A tryptophan stands out among the greasy and acidic side chains along one helix of the target, a conserved domain protein from Ruminococcus. The binder is a 115-residue nanobody with three binding loops, CDR1 to CDR3.

Target: MDKAAELYKTLIDELVKISEHSVGADNVRKGRVPAADSEKINRVLAKLSSADREVLAAFVAEEYVSGIFDVLDLLEWYTCCRDMKISVDGEILPTGKFEGMQNDFIGRRGGWKFPDDRPKKQLII

Starting nanobody: QLQLVESGGGLVQAGGSMRLSCAASRNVPFRSMGWHRQAPGKQRELVAKILGNLELLADSVKGRFTISRDNTKNTVYLQMNSLKVEDTAVYYCAATPSPFFPTYWGQGTQVTVSS

Predicted starting complex, target first:
């Protein structure tokens, strides 16, 4: 029962949930950004086919994920090399316990299981 | 299949210089690429990293090492100057090409600094 590790895992999985929905990608897919100062981008989107908008939306979604990754990668350097600490509810999060924040985030997006959540019996498939 | 190949290691006297190279086998944009090292009996530690346009260096090598990349060759470099005996280690290249791929590691190259 490691409260700090469970808080850390929760934070990572909440970042995964955020990363799964880019409002920008949704707007591109629909062909319209509904903000008052978006006329330039909307003129571009209006020129694209539905198929082309789907390609562009996928690219935007990847860049959204990449932005989260880059922030976590920098924060990992600070925790690793500049003695930065992240705490939640008085618990210092063990950000270096696994593969690092950026890699834990990406792994969790793809279904990776934290090593201490896996059954002790190991199966190689 | 992405492969990372280190080169440039070897034996060098203290105070000397050495340049390590790490070439990716495919032309992919990288999100994070850099160098770690592991000395005998010690844990692997970060040495230097490129994250976008930021060059991040471990405190123990600031002022002596620099990291750079050549995107036309899919290659990252570690320039090591003013080498010390404590810099002796196996140096590993690591890269995360995009958020949809795992971090890849090279096989390592030995750097030995003699007094």
């Amino acid at each position: 029962m490691d409260k700090a590790a469970e808080l850390y895992k929760t934070l990572i999985d909440e970042l995964v949930k955020i990363s799964e929905h880019s409002v920008g990608a949704d707007n591109v897919r629909k062909g319209r950004v509904p903000a008052a100062d978006s006329e330039k981008i909307n003129r571009v989107l209006a020129k694209l086919s539905s198929a082309d908008r789907e390609v562009l939306a996928a690219f935007v979604a990847e860049e959204y994920v990449s932005g989260i990754f880059d922030v976590l990668d920098l924060l990992e350097w600070y925790t690793c090399c500049r003695d930065m600490k992240i705490s939640v509810d008085g618990e210092i999060l063990p950000t270096g316990k696994f593969e690092g924040m950026q890699n834990d985030f990406i792994g969790r997006r793809g279904g990776w299981k934290f090593p201490d959540d896996r059954p002790k019996k190991q199966l190689i498939i | 299949q992405l492969q990372l190949v280190e080169s440039g290691g070897g034996l060098v006297q203290a105070g000397g210089s050495m340049r390590l190279s790490c070439a990716a086998s495919r032309n992919v944009p990288f999100r994070s690429m850099g160098w770690h090292r592991q000395a005998p009996g010690k844990q692997r530690e970060l040495v230097a990293k490129i994250l976008g346009n930021l060059e991040l260096l471990a405190d123990s090598v600031k002022g002596r090492f620099t990291i750079s990349r050549d995107n036309t060759k899919n290659t990252v470099y570690l320039q090591m100057n003013s080498l010390k005996v404590e810099d002796t280690a196996v140096y590993y290249c690591a890269a995360t090409p995009s958020p949809f791929f795992p971090t890849y590691w090279g096989q390592g190259t030995q750097v030995t600094v003699s007094s």

All structures and binding outcomes here are computed, with no experiment behind them. Numbering is sequential along each chain, not by an antibody scheme. Each trial makes replacements in the incumbent, the best nanobody so far. The starting design cannot be placed reliably on the target.

## Trial 1: R31N/L51H

Problem: Is R31N/L51H worth synthesizing for tighter binding?

Solution: No, it is predicted to bind worse. CDR1 gives up a positive charge and CDR2 a hydrophobic side chain, but without a reliable pose, no contact explains the loss.

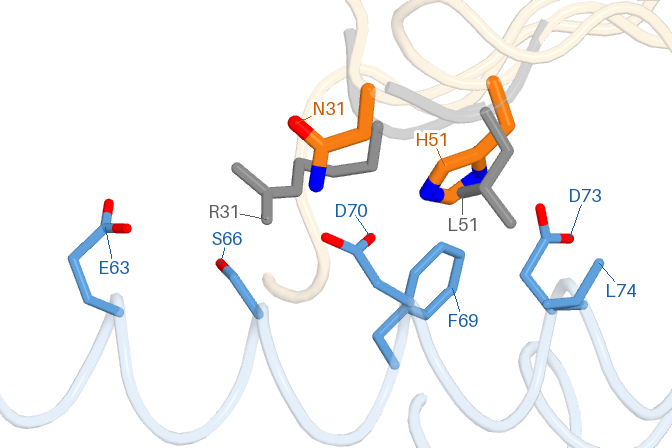
R31N/L51H near target Asp70 and Leu74, with old side chains gray, new ones orange and target residues blue. Here and below, any dashes link polar atoms that lie close in one sampled model; the discussion ignores those that don't recur across predictions.

## Trial 2: S32Y/L51G

Problem: Stronger or weaker: which word fits S32Y/L51G?

Solution: Weaker, by prediction. CDR1 gains a bulky ring while CDR2 loses a side chain. The placement remains too uncertain to show which matters.

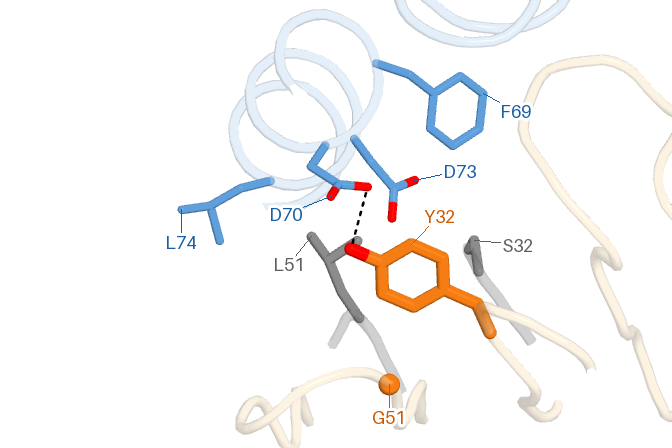
S32Y/L51G near target Phe69, Asp73 and Leu74.

## Trial 3: K49G/L54A/L56N

Problem: Is K49G/L54A/L56N predicted to bind more strongly?

Solution: No, it is expected to bind more weakly. Stripping charge and hydrophobic bulk from CDR2 may remove useful surface, though no dependable pose confirms this.

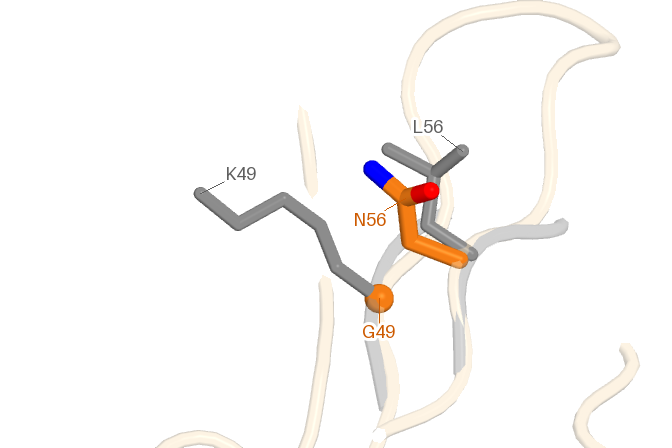
K49G/L56N, with the old binder laid onto the new pose.

## Trial 4: P99Y

Problem: Is the effect of P99Y on affinity positive, negative or null?

Solution: About null, as modelled. Exchanging a rigid CDR3 proline for tyrosine leaves the pose unresolved, and the starting design remains the incumbent.

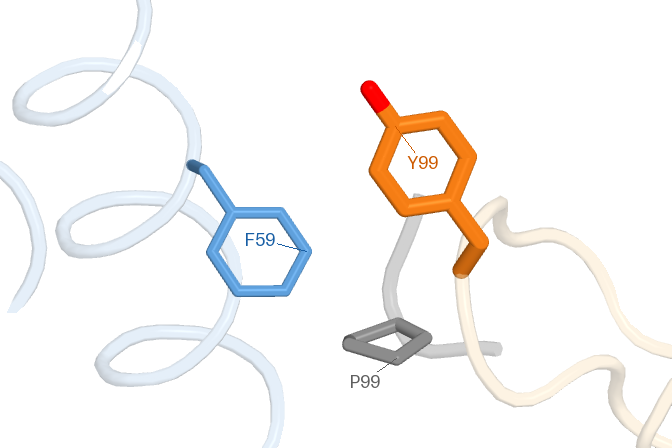
P99Y near target Phe59, with the old binder laid onto the new pose.

## Trial 5: F101Y/T103R

Problem: Does F101Y/T103R impair binding?

Solution: No, predicted binding improves, and this becomes the incumbent. A credible pose emerges, in which CDR3's Arg103 grazes target Glu99 and Asn103, while Tyr101 has no consistent partner. Attraction between arginine and glutamate may help, but the two replacements are not tested separately.

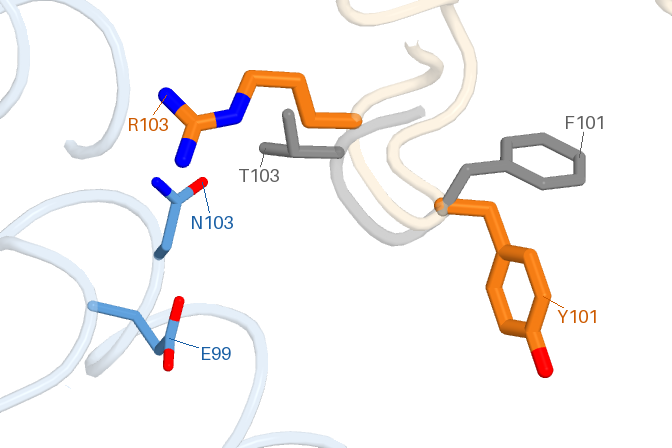
F101Y/T103R near target Glu99 and Asn103.

## Trial 6: L51Y/L56T/P99L

Problem: Is there any binding benefit from L51Y/L56T/P99L?

Solution: None; it is a large predicted liability. In the incumbent, Leu51 rests against target Asp70, Asp73 and Leu74, Leu56 meets target Leu74 and Trp77, and Pro99 brushes target Glu62. The variant loses its defined pose, perhaps because bulky tyrosine and short, polar threonine fit poorly where the leucines sit.

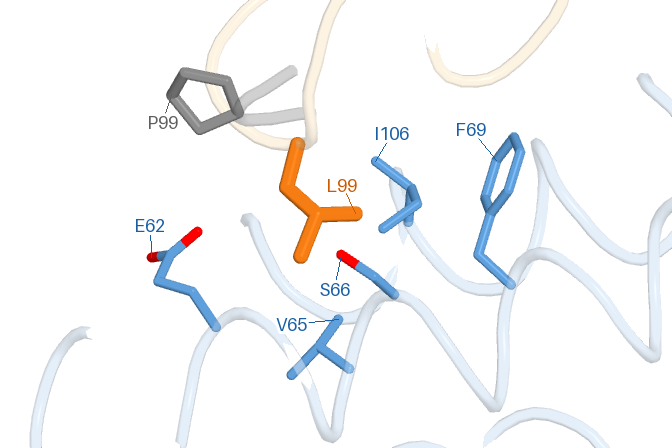
P99L laid onto the earlier pose, near target Glu62 and Val65.

## Trial 7: L54Y/L56F/F100W

Problem: Does L54Y/L56F/F100W merit synthesis as a tighter binder?

Solution: No, it is expected to bind far worse. The incumbent's Leu54 and Leu56 both press on target Leu74, and Phe100 skims target Val65 and Ile106. With all three enlarged, no reliable pose remains, which suggests crowding.

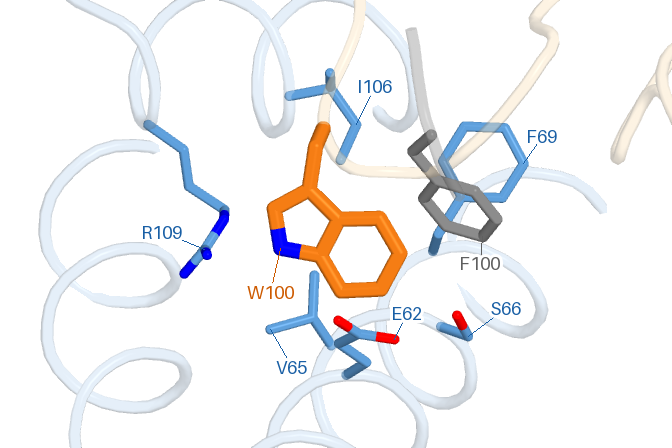
F100W near target Val65, Phe69 and Ile106.

## Trial 8: L51K/L54I

Problem: Is binding stronger or weaker with L51K/L54I?

Solution: Far weaker, by prediction, and the placement becomes uncertain. Both original leucines touch target Leu74. Lysine might seem suited to the target's nearby aspartates, but burying its charge, or adding isoleucine's branch near the backbone, could spoil the packing.

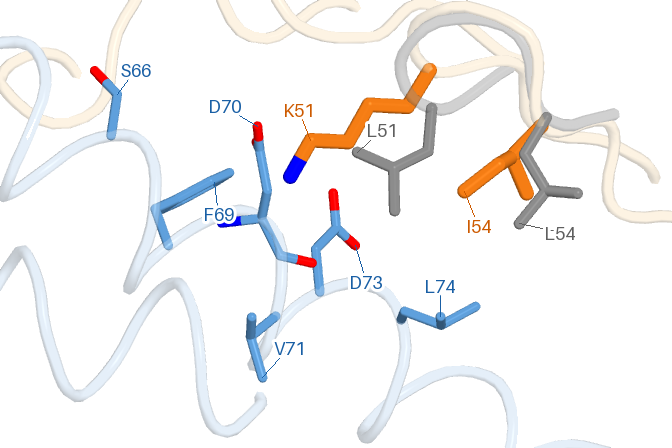
L51K/L54I laid onto the earlier pose, near target Asp70, Asp73 and Leu74.

## Trial 9: G52L/L57I/P99Y

Problem: Is G52L/L57I/P99Y expected to bind more strongly?

Solution: Yes, it is predicted to, and it becomes the incumbent. Leu52 leans on target Asp70, where glycine offers no lasting contact. Ile57 grazes target Trp77 as leucine does, and Tyr99 gives up proline's faint touch on target Glu62.

The pose also shifts. Binder Tyr101 now meets target Val65 and Phe69 and hydrogen-bonds to target Ser66. Binder Arg31 loses its salt bridge to target Glu63 and its packing against target Ser66, while binder Ser32 loses its hydrogen bond to target Asp73. The new contacts plausibly outweigh these losses.

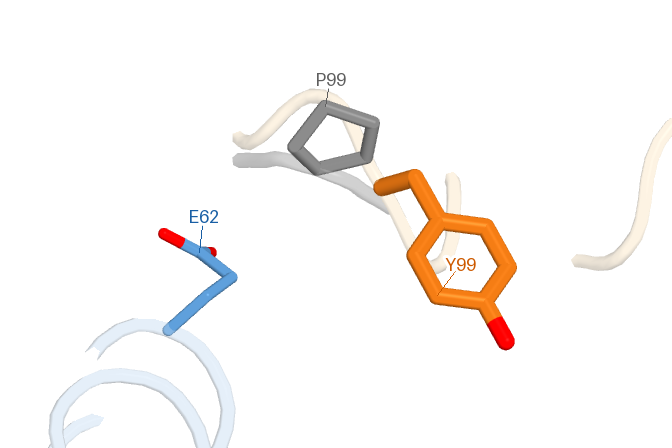
P99Y near target Glu62.

## Trial 10: R31E/L51F

Problem: Is R31E/L51F positive, negative or null for affinity?

Solution: Strongly negative, as computed, with no dependable pose. The incumbent's Arg31 hydrogen-bonds to target Ser66, lies against target Phe69 and forms a salt bridge with target Asp70. Glutamate would probably repel that aspartate, and phenylalanine may disturb Leu51's fit against target Asp73 and Leu74.

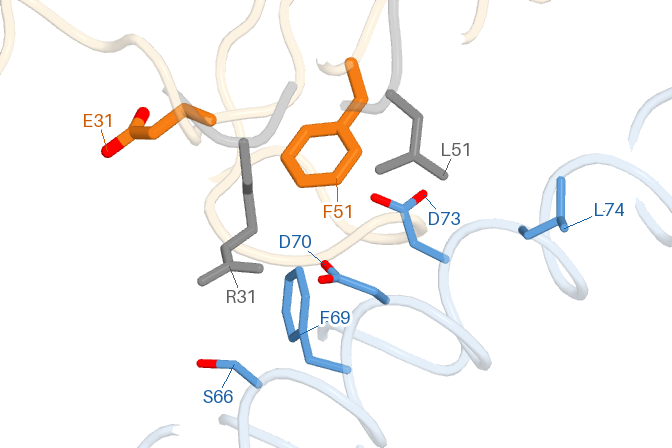
R31E/L51F laid onto the earlier pose, near target Phe69, Asp70 and Leu74.

## Trial 11: P97D/P102E

Problem: Does P97D/P102E harm binding?

Solution: No, modelled binding improves, and both replacements are kept. Neither CDR3 position holds a target contact before or after, so the effect seems indirect. Binder Asp59 gains a salt bridge to target Arg82, and binder Arg103 settles against target Asn103. Meanwhile, Arg31 loses its hydrogen bond to target Ser66, and Tyr101 leaves target Val65.

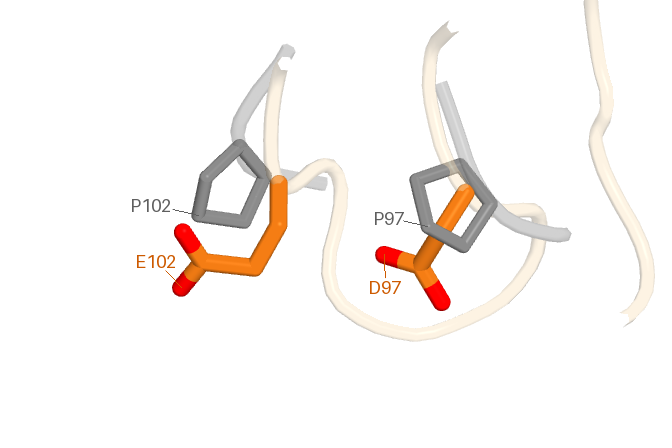
P97D/P102E, with no target residue close enough to draw.

## Trial 12: E55P/I57Y/R103E

Problem: Does E55P/I57Y/R103E bring any binding benefit?

Solution: None; it is a predicted liability. Glu103 hydrogen-bonds to target Asn103 but forfeits arginine's salt bridge with target Glu99, a plausible cost. Position 55 still lacks a partner, and Tyr57 only brushes target Trp77. Binder Leu54 also parts from target Leu74, and binder Asp59 from target Arg82.

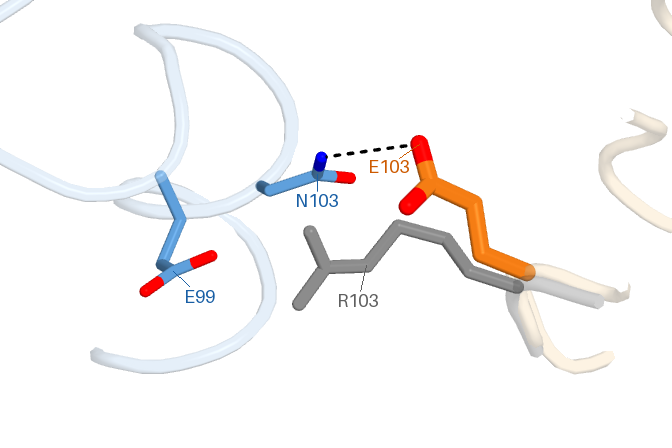
R103E near target Glu99 and Asn103.

## Trial 13: N53T

Problem: Is N53T worth making for tighter binding?

Solution: Probably not; predicted binding is about the same, so the incumbent stays. Neither small polar side chain engages the target steadily from this CDR2 position.

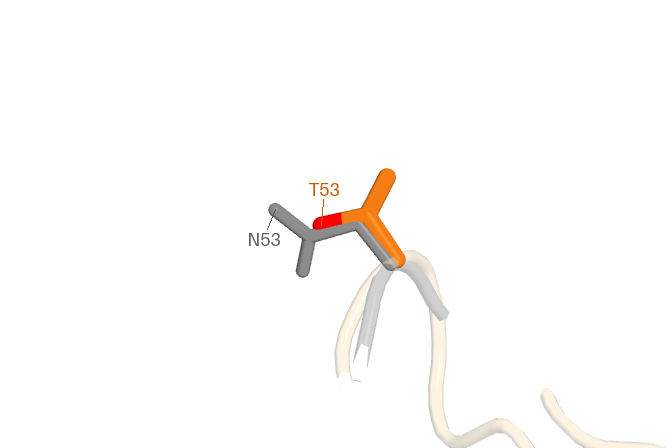
N53T, with no target residue within drawing range.

## Trial 14: F100T

Problem: Which describes binding with F100T, stronger or weaker?

Solution: Stronger, by prediction, making it the incumbent. Neither phenylalanine nor the smaller, polar threonine holds a target contact at this CDR3 position, so the contacts leave the gain unexplained.

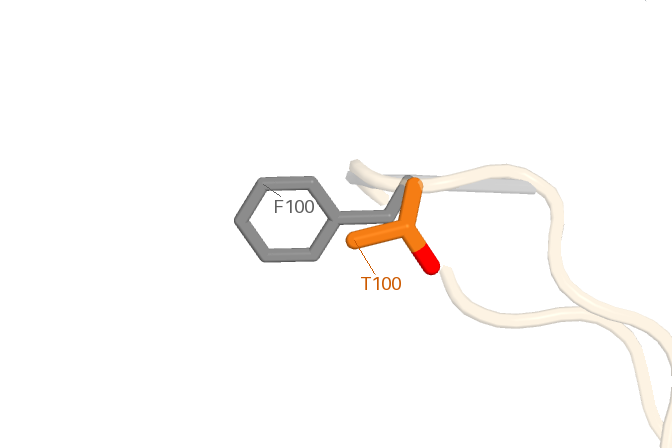
F100T, with no target residue near enough to show.

## Trial 15: R31Q/L51F/L56Q

Problem: Is R31Q/L51F/L56Q predicted to bind more tightly?

Solution: No, modelled binding is far weaker, and the pose becomes unreliable. Neutral Gln31 cannot keep the salt bridge to target Asp70. Phe51 adds bulk where leucine meets target Asp73 and Leu74, and Gln56 is polar where leucine covers target Leu74 and Trp77. Any of these could contribute.

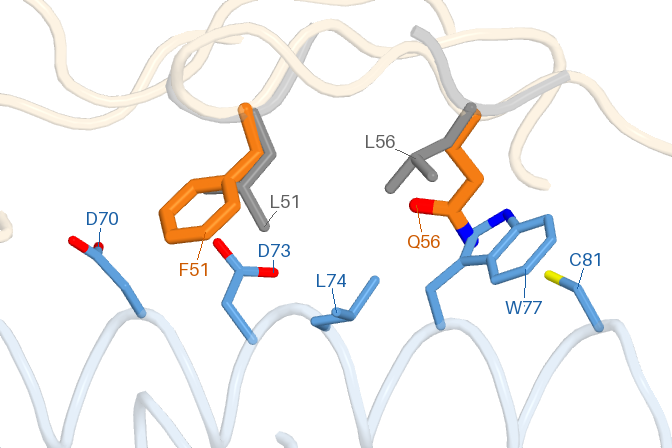
L51F/L56Q laid onto the earlier pose, near target Leu74 and Trp77.

## Trial 16: V28A/Y101F/R103E

Problem: Is the affinity effect of V28A/Y101F/R103E positive, negative or null?

Solution: Negative, as modelled. CDR1 position 28 has no steady partner either way. Phe101 keeps tyrosine's contacts with target Phe69 and Ile106 and adds target Val65 and Ser66. Glu103, however, loses the bridge to target Glu99 and only skims target Asn103. Charge reversal is again a suspect, though never isolated.

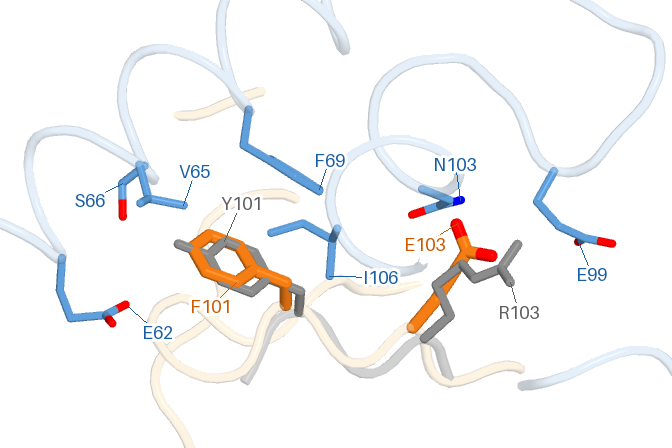
Y101F/R103E near target Phe69, Glu99 and Ile106.

## Trial 17: R31Q/L56I/R103Y

Problem: Does binding gain anything from R31Q/L56I/R103Y?

Solution: Nothing; it is a severe predicted liability, with no trustworthy pose. The arginines that pair with target Asp70 and Glu99 both disappear, and isoleucine reshapes the side chain facing target Leu74 and Trp77. Lost charge pairing probably contributes.

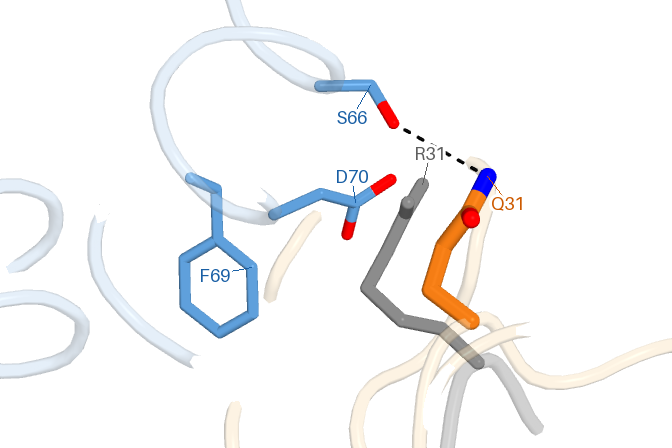
R31Q near target Ser66, Phe69 and Asp70.

## What the target wants

The best design comes from trial 14 and carries G52L/L57I/P97D/P99Y/F100T/F101Y/P102E/T103R. It is predicted to bind far better than the start, with a confidently modelled interface.

Final nanobody: QLQLVESGGGLVQAGGSMRLSCAASRNVPFRSMGWHRQAPGKQRELVAKILLNLELIADSVKGRFTISRDNTKNTVYLQMNSLKVEDTAVYYCAATDSYTYERYWGQGTQVTVSS

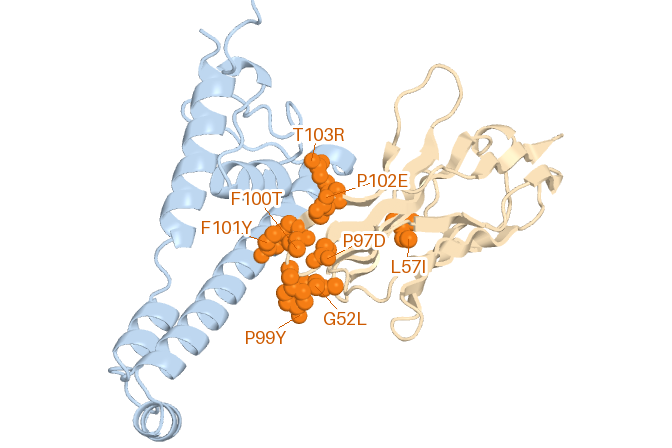
The final complex, with the target pale blue, the binder pale orange and side chains that differ from the start as orange spheres.

The predictions favor a leucine-rich CDR2 against the target's helix. Binder Leu51, Leu54 and Leu56 gather around target Leu74, with Leu56 also reaching target Trp77. Leu52 rests on target Asp70, and framework Leu46 on target Cys81. From CDR3, Thr96 and aromatic Tyr101 cover target Phe69, with Tyr101 extending to target Ile106.

Around this packing, they favor positive side chains facing acids: Arg31 with target Asp70, Lys49 with target Asp73, and Arg103 with target Glu99. CDR3 positions without steady contacts also matter, with threonine preferred to phenylalanine at 100.

They disfavor variants that remove those positive charges or put aromatic, polar or smaller residues in place of binder leucines 51, 54 and 56. Those warnings all come from combined replacements, so the cost of each alone remains an inference.